The starting design was a 90-residue minibinder against a DUF4177 domain-containing protein from Larkinella.

Target sequence: MMKILSTLFFLFVLTTNATAQLMVNRVDVNSLDVQYCQLVGEYRTWGTKAKVYIDYGQANFQRAAYWELRGIDSLGNYTKRFNTVMQAVNYVEKTGWEVVSFQIMQAPRRSYNRFIYLMRKKQRP

Starting binder sequence: NDDALRFKDQDSDLEEDVDEMEKGLKGAKADPKGVSKDSIYDLEDGIEKHKLIAADMAADPNATEESKRFNADLGTRLQRIKGEADALLQ

Predicted complex (target, then binder):
Amino acid sequence: MMKILSTLFFLFVLTTNATAQLMVNRVDVNSLDVQYCQLVGEYRTWGTKAKVYIDYGQANFQRAAYWELRGIDSLGNYTKRFNTVMQAVNYVEKTGWEVVSFQIMQAPRRSYNRFIYLMRKKQRP
Amino acid sequence: NDDALRFKDQDSDLEEDVDEMEKGLKGAKADPKGVSKDSIYDLEDGIEKHKLIAADMAADPNATEESKRFNADLGTRLQRIKGEADALLQ
Repeated sequence: MMKILSTLFFLFVLTTNATAQLMVNRVDVNSLDVQYCQLVGEYRTWGTKAKVYIDYGQANFQRAAYWELRGIDSLGNYTKRFNTVMQAVNYVEKTGWEVVSFQIMQAPRRSYNRFIYLMRKKQRP
Repeated sequence: NDDALRFKDQDSDLEEDVDEMEKGLKGAKADPKGVSKDSIYDLEDGIEKHKLIAADMAADPNATEESKRFNADLGTRLQRIKGEADALLQ
């Protein structure tokens, strides 16, 4: 009994580590052979949430604007927009990525900025 | 089967953006003194970008008929919202 419970606990710990996914438009970026991605966040003047995109080098989709990253809702679905860009950065960091650089890009005639984080996959020996 | 679901997800994301634009426009109409012209220009930039996306989706031969119709209707909605934003700049 005690050995079975210890084995189940150990398996539970292993499965929770194996569930670190970064889902973008139904693609798990962590399953791809990519080492970098860009996280791009916007605070739009007409919205109350941050709009966040992930550019992982998607091949030739003309719908790059649909590269939105969403967080997990209480039912486990990827439907929640982030309250802030930093909330999204922290979420992505927890999925195995680290910030390499940061910049702010101001739209030429617009009052809002784009927040751009270059992210690198963490090395794990 | 994943492609059909990805189109549906993309359509939902686009609709949510348009809903937020219309909500922001409603707020601007209710309190015009609290809204800068730069904010209206930013809204119009978003509207134009989304009109182009909706038009591309409505014409995409690989999209479902449901998605094409949805994006054509969204384009019509965006055109109306554009007119309302233009009126605020008058």

All structures, and all gains or losses in binding, were computed rather than measured.

The binder laid two helices against an arginine-rich surface made mostly of loops. On helix 1, Asp9 formed a salt bridge with target Arg26, while Asp13, Glu16, Asp17 and Glu20 paired with a basic patch comprising target Arg44, Lys51, Arg70 and Arg81. Binder Gln10 and Leu14 rested against target Tyr66, and binder Met21 and Leu43 against target Trp46. On helix 2, Asp42 met the target loop from Arg110 to Tyr112. Each trial modified the running best, initially this design.

## Trial 1

The p.Asp9Met/p.Leu14Ile variant showed far poorer predicted binding. Binder Asp9 had paired with target Arg26, and binder Leu14 had touched target Tyr66. Methionine cannot form that salt bridge, a plausible cost, but the variant could not be placed reliably enough to read new contacts.

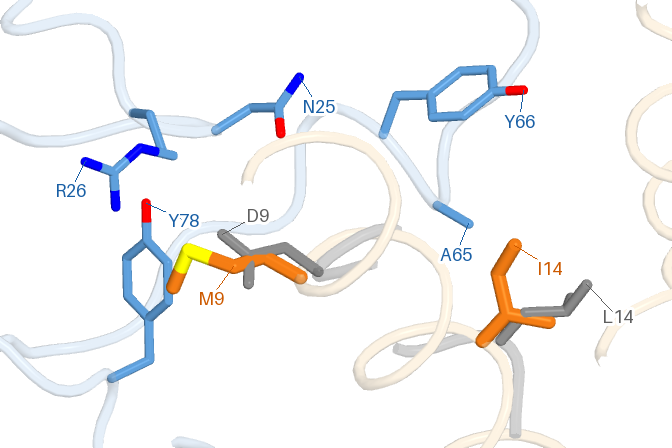
The p.Asp9Met/p.Leu14Ile sites near target Arg26 and Tyr66, with old side chains gray, new ones orange and target residues blue. In every panel, a dashed line is a polar contact in that particular model; the discussion ignores those that don't recur across predictions.

## Trial 2

The p.Glu16Leu/p.Asp42Val variant showed greatly reduced binding in the model. Binder Glu16 had bridged target Arg70 and Arg81, and binder Asp42 had hydrogen-bonded to target Ser111. Hydrocarbon side chains can do neither, and no dependable binding arrangement emerged.

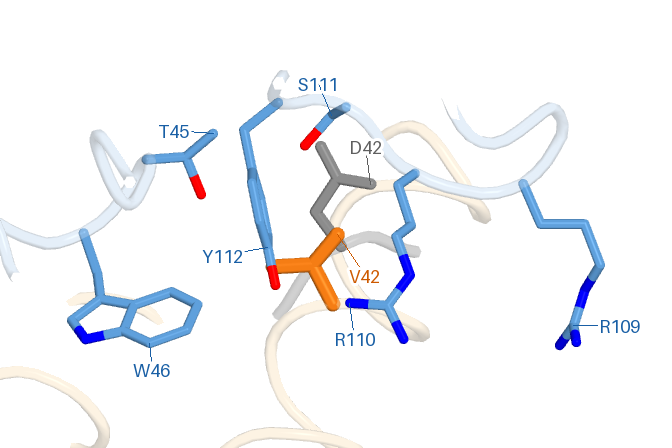
The p.Asp42Val site beside target Arg110, Ser111 and Tyr112.

## Trial 3

The p.Arg6Tyr/p.Glu16Gln/p.Asp45Thr combination was predicted to be a large setback. Binder Arg6 had leaned on target Arg26, while binder Asp45 had only grazed the target. Removing two acids from a binder facing arginines may have hurt, although the variant's placement was too uncertain to tell.

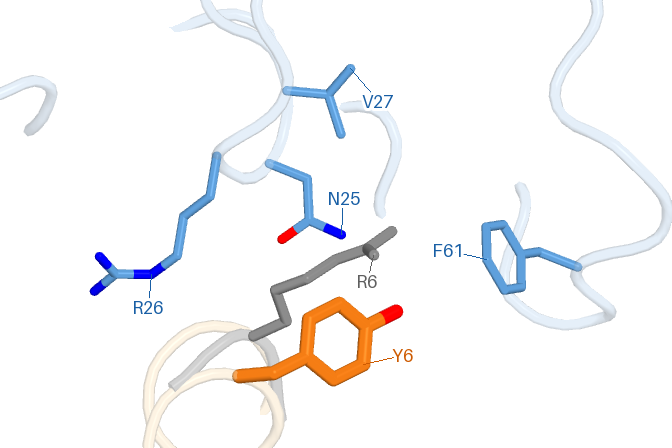
The p.Arg6Tyr substitution, overlaid on the earlier design's pose, near target Asn25 and Arg26.

## Trial 4

Taken together, p.Phe7Leu/p.Asp13Glu/p.Glu16Lys appeared to strongly disfavor modelled binding. Binder Phe7 had lacked a steady partner, and position 13 stayed acidic. Charge reversal at position 16, previously paired with target Arg70 and Arg81, was the natural suspect, but there was no trustworthy pose to check.

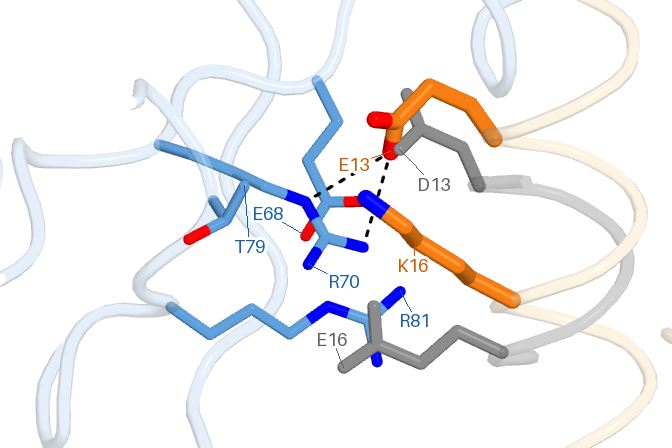
The p.Asp13Glu/p.Glu16Lys sites with target Glu68, Arg70 and Arg81.

## Trial 5

With p.Phe7Tyr/p.Asp13Phe, predicted binding came out far stronger than for the running best, and both substitutions were carried forward. Binder Asp13 had paired with target Arg70 but also sat near the negative target Glu68. Phe13 instead packed against both, and against target Tyr78, probably replacing repulsion with buried surface. Binder Tyr7 found no steady partner, while binder Asp45 gained a salt bridge to target Arg110.

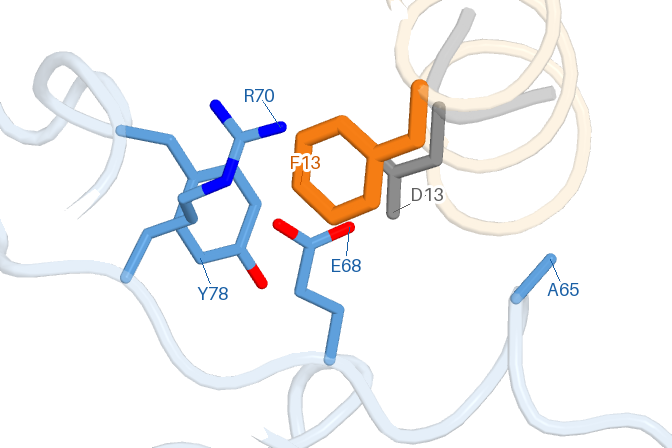
The p.Asp13Phe site among target Glu68, Arg70 and Tyr78.

## Trial 6

The p.Leu5Gln/p.Glu20Lys variant showed essentially unchanged predicted binding and was not kept. Binder Gln5 touched target Arg26, as leucine had. Binder Lys20 gave up salt bridges to target Arg44 and Arg81 and sat near the latter's positive charge. A new bridge from binder Asp42 to target Arg44 may have compensated.

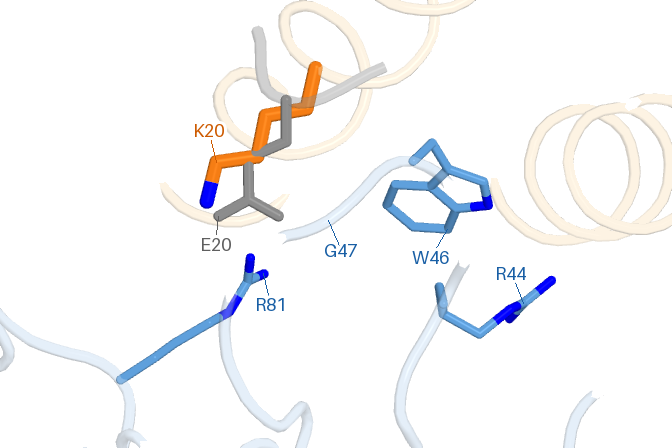
The p.Glu20Lys site near target Arg44, Trp46 and Arg81.

## Trial 7

The p.Gln10Arg/p.Glu16Lys variant showed sharply reduced computed binding. Binder position 10 still lay against target Tyr66, but binder Lys16 turned a salt bridge with target Arg70 into a meeting of positive charges, the likelier cause. Binder Asp42 also lost a hydrogen bond to target Thr45.

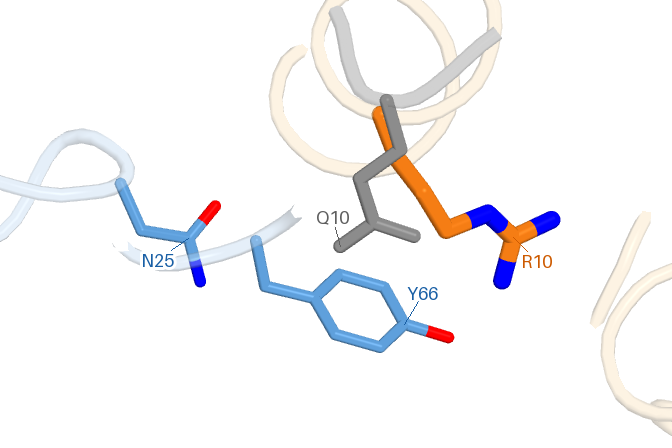
The p.Gln10Arg site beside target Asn25 and Tyr66.

## Trial 8

The p.Asp2Leu/p.Asp45Asn/p.Leu52Gln combination was a predicted improvement and became the running best. Binder Leu2 packed against target Arg26, which aspartate had only brushed. Binder Asn45 exchanged salt bridges with target Arg109 and Arg110 for hydrogen bonds involving backbone atoms, and binder position 52 still made no steady contact. Either the added packing or the new bonds could have helped.

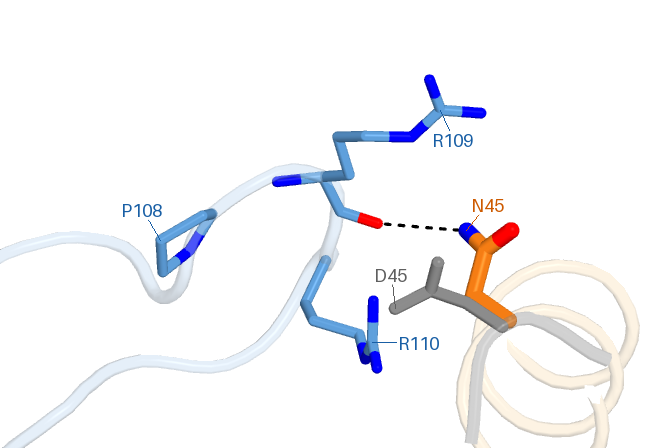
The p.Asp45Asn site beside target Pro108, Arg109 and Arg110.

## Trial 9

As a pair, p.Leu5Phe/p.Asp9Tyr appeared to strongly disfavor predicted binding. Binder Phe5 maintained contact with target Arg26. Binder Tyr9 hydrogen-bonded to target Asn77 but lacked aspartate's salt bridge to target Arg26 and hydrogen bond to target Tyr78, probably a poor exchange. Binder Leu2 also lost its packing.

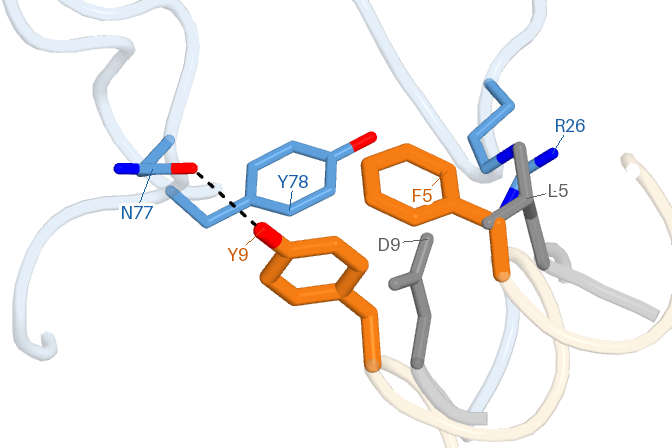
The p.Leu5Phe/p.Asp9Tyr sites with target Arg26, Asn77 and Tyr78.

## Trial 10

With p.Gln10Val/p.Phe13Ile/p.Met21Glu, modelled binding came out about equal to the running best, which stayed in place. Binder Val10 lost a hydrogen bond but packed against target Ala65 and Tyr66. Binder Ile13 retained only target Glu68 as a partner, and binder Glu21 left target Trp46, which binder Ser39 now touched. Gains and losses may have cancelled.

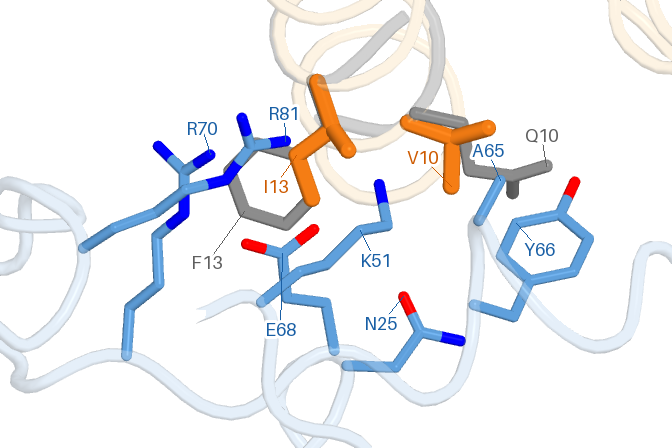
The p.Gln10Val/p.Phe13Ile sites near target Ala65, Tyr66, Glu68 and Arg70.

## Trial 11

The p.Gly24Asp/p.Asp38Ser variant showed poorer predicted binding. Both binder positions had been peripheral. Ser38 remained so, while Asp24 reached target Trp46 and hydrogen-bonded to the backbone of target Gly47. However, binder Asp42 lost packing against target Arg110 and Tyr112, which perhaps outweighed the additions.

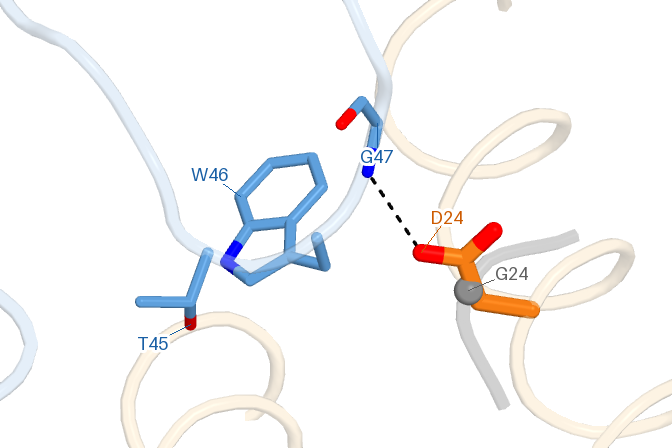
The p.Gly24Asp site beside target Thr45, Trp46 and Gly47.

## Trial 12

The p.Asp9Asn/p.Asp42Gln variant showed greatly reduced binding in the prediction. Binder Asn9 stayed against target Tyr78 but no longer bridged to target Arg26. Binder Gln42 hydrogen-bonded to target Thr45 instead of Ser111, and binder Asn45 lost its bonds to target Arg109 and Arg110. Neutral amides apparently could not replace one or both acids.

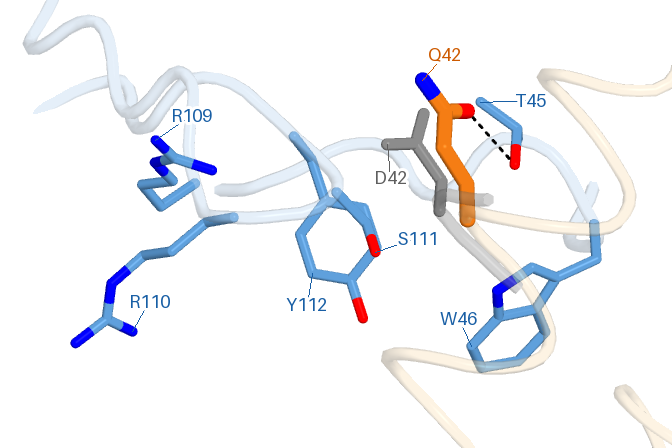
The p.Asp42Gln site with target Thr45, Arg110, Ser111 and Tyr112.

## Trial 13

The p.Leu2Ala/p.Phe13Val pair was a predicted setback. Binder Ala2 scarcely reached target Arg26, and binder Val13 only skimmed target Glu68 and Arg70. Binder Asp9 also lost its hold on target Tyr78. The smaller side chains seemed too short to preserve the earlier packing.

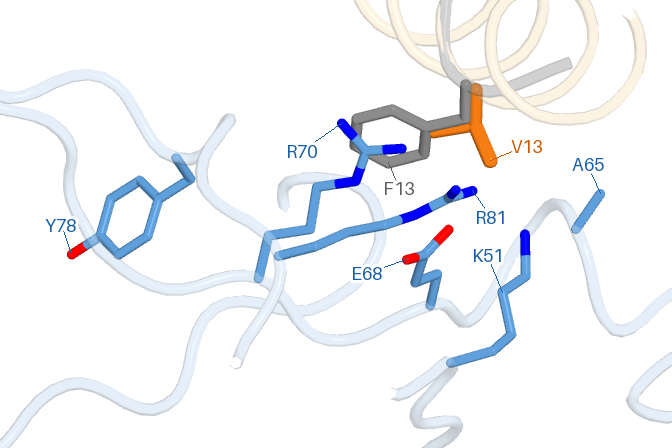
The p.Phe13Val site among target Glu68, Arg70 and Tyr78.

## Trial 14

Taken together, p.Met21Phe/p.Val35Ile/p.His50Gln appeared to disfavor computed binding. Binder Phe21 met target Trp46 as methionine had, and binder Ile35 and Gln50 had no steady partners. Binder Asp42 lost its hydrogen bonds to target Ser111, a possible cause that the contacts at the substituted sites did not explain.

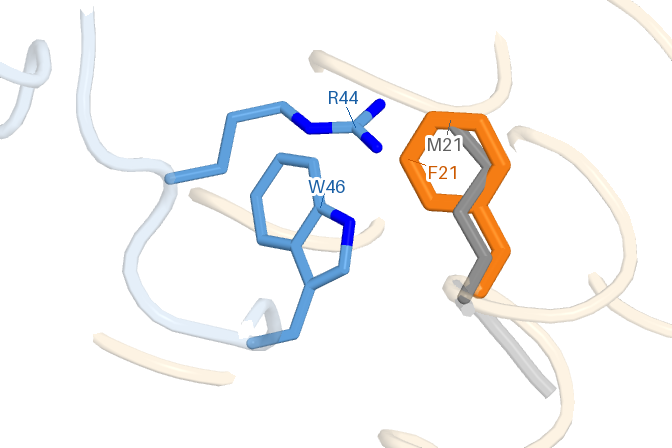
The p.Met21Phe site beside target Arg44 and Trp46.

## Trial 15

With p.Asp38Tyr/p.Asp42Pro, predicted binding came out weaker than for the running best. Binder position 38 lost only a marginal contact. Binder Pro42, having no polar side chain, gave up the hydrogen bonds to target Ser111 along with the surrounding packing, which probably mattered more.

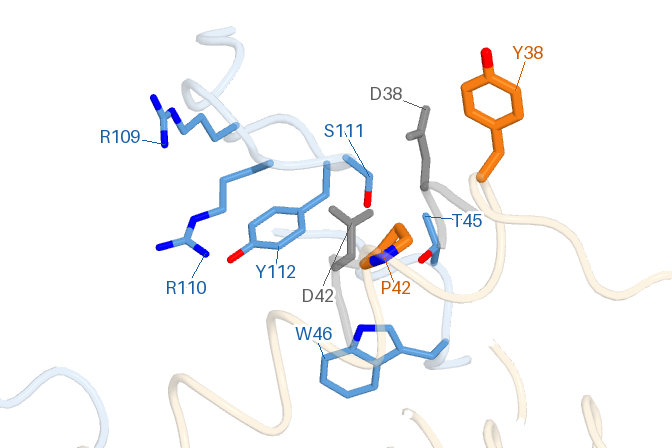
The p.Asp38Tyr/p.Asp42Pro sites near target Arg110, Ser111 and Tyr112.

## Trial 16

The p.Leu5Lys/p.Phe13Ala/p.His50Arg variant showed poorer modelled binding. Binder Lys5 moved from target Arg26 to Gly76 and Asn77, binder Ala13 lost the ring's packing, and binder Arg50 reached target Trp46 but approached the positive target Arg44. The whole binder shifted, making the cause hard to assign.

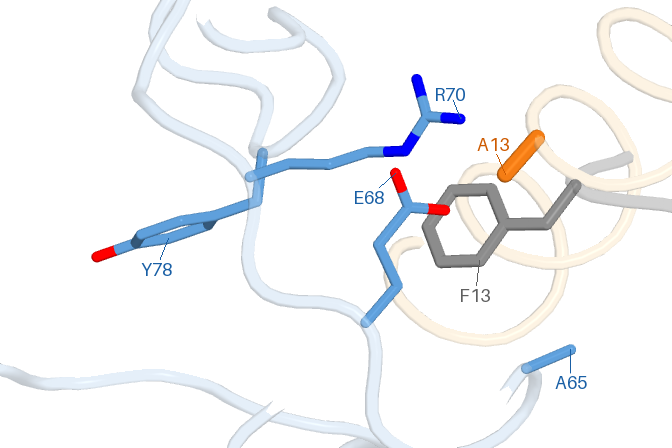
The p.Phe13Ala site with target Glu68, Arg70 and Tyr78.

## Trial 17

The p.Arg6Lys/p.Tyr7Phe/p.Val35Ile variant showed roughly unchanged predicted binding and was not adopted. Binder Lys6 still lay against target Asn25 and Arg26, without arginine's hydrogen bond, and binder positions 7 and 35 made little or no contact. That Phe7 could be restored suggested that Phe13 had driven the gain in trial 5.

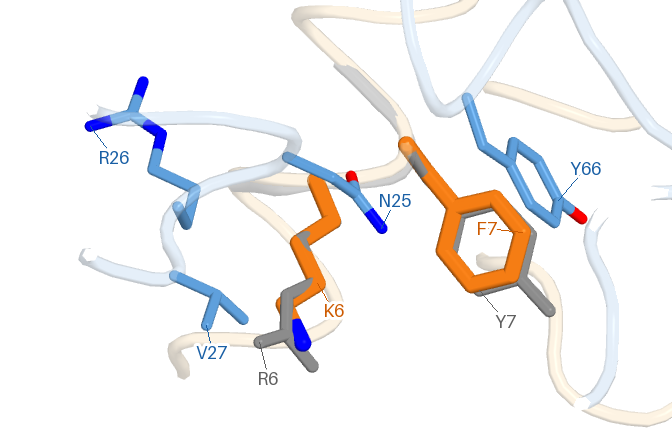
The p.Arg6Lys/p.Tyr7Phe sites near target Asn25, Arg26 and Tyr66.

## Trial 18

The p.Phe13Arg/p.Glu20Ala pair was computed to be a large setback. Binder Arg13 hydrogen-bonded to the backbones of target Glu68 and Tyr78 but brought positive charge beside target Arg70. Binder Ala20 lost the salt bridges to target Arg44 and Arg81. Since trial 6 had tolerated losing those, Arg13 seemed the likelier cause.

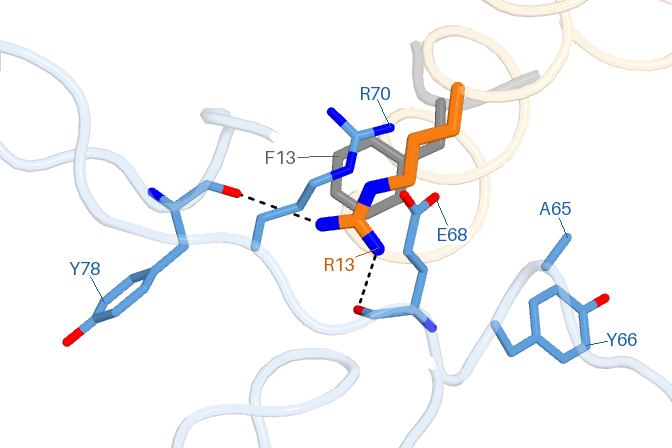
The p.Phe13Arg site among target Glu68, Arg70 and Tyr78.

## The resulting design

The overall best came from trial 8. It carried p.Asp2Leu/p.Phe7Tyr/p.Asp13Phe/p.Asp45Asn/p.Leu52Gln and was predicted to bind far better than the start, with a confidently modelled interface.

Final binder sequence: NLDALRYKDQDSFLEEDVDEMEKGLKGAKADPKGVSKDSIYDLENGIEKHKQIAADMAADPNATEESKRFNADLGTRLQRIKGEADALLQ

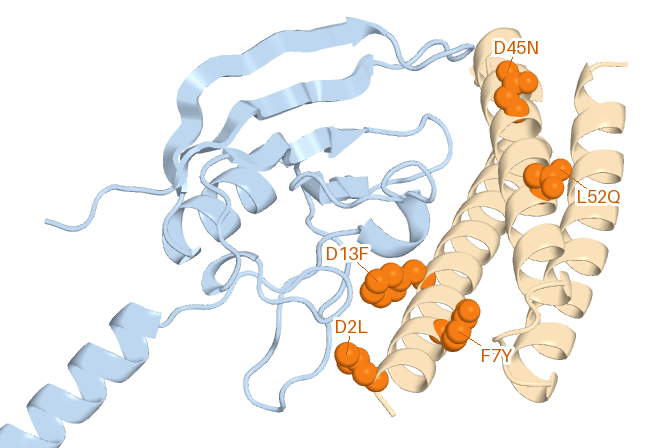
The whole final complex, with the target pale blue, the binder pale orange and side chains that differ from the start as orange spheres.

## What this target wanted

The predictions favored a bulky hydrophobic side chain at binder position 13, against target Glu68, Arg70 and Tyr78. Phenylalanine accompanied the largest gain and isoleucine was tolerated in one combination, whereas variants with valine, alanine or arginine fell behind.

They also favored keeping three binder acids: Asp9 for target Arg26 and Tyr78, Glu16 for target Arg70, and Asp42 for the target loop around Ser111. Every variant replacing one fared worse, although substitutions always came in groups, so individual roles remained inferences. Binder Leu2 against target Arg26 and binder Asn45 against target Arg109 and Arg110 were favored jointly. Binder positions 5, 6, 10, 20 and 21 each accepted a replacement in at least one combination.

The predictions argued against placing positive charge near target Arg70, putting a small side chain at binder position 13, and adding peripheral contacts at the expense of those made by binder Asp9 and Asp42.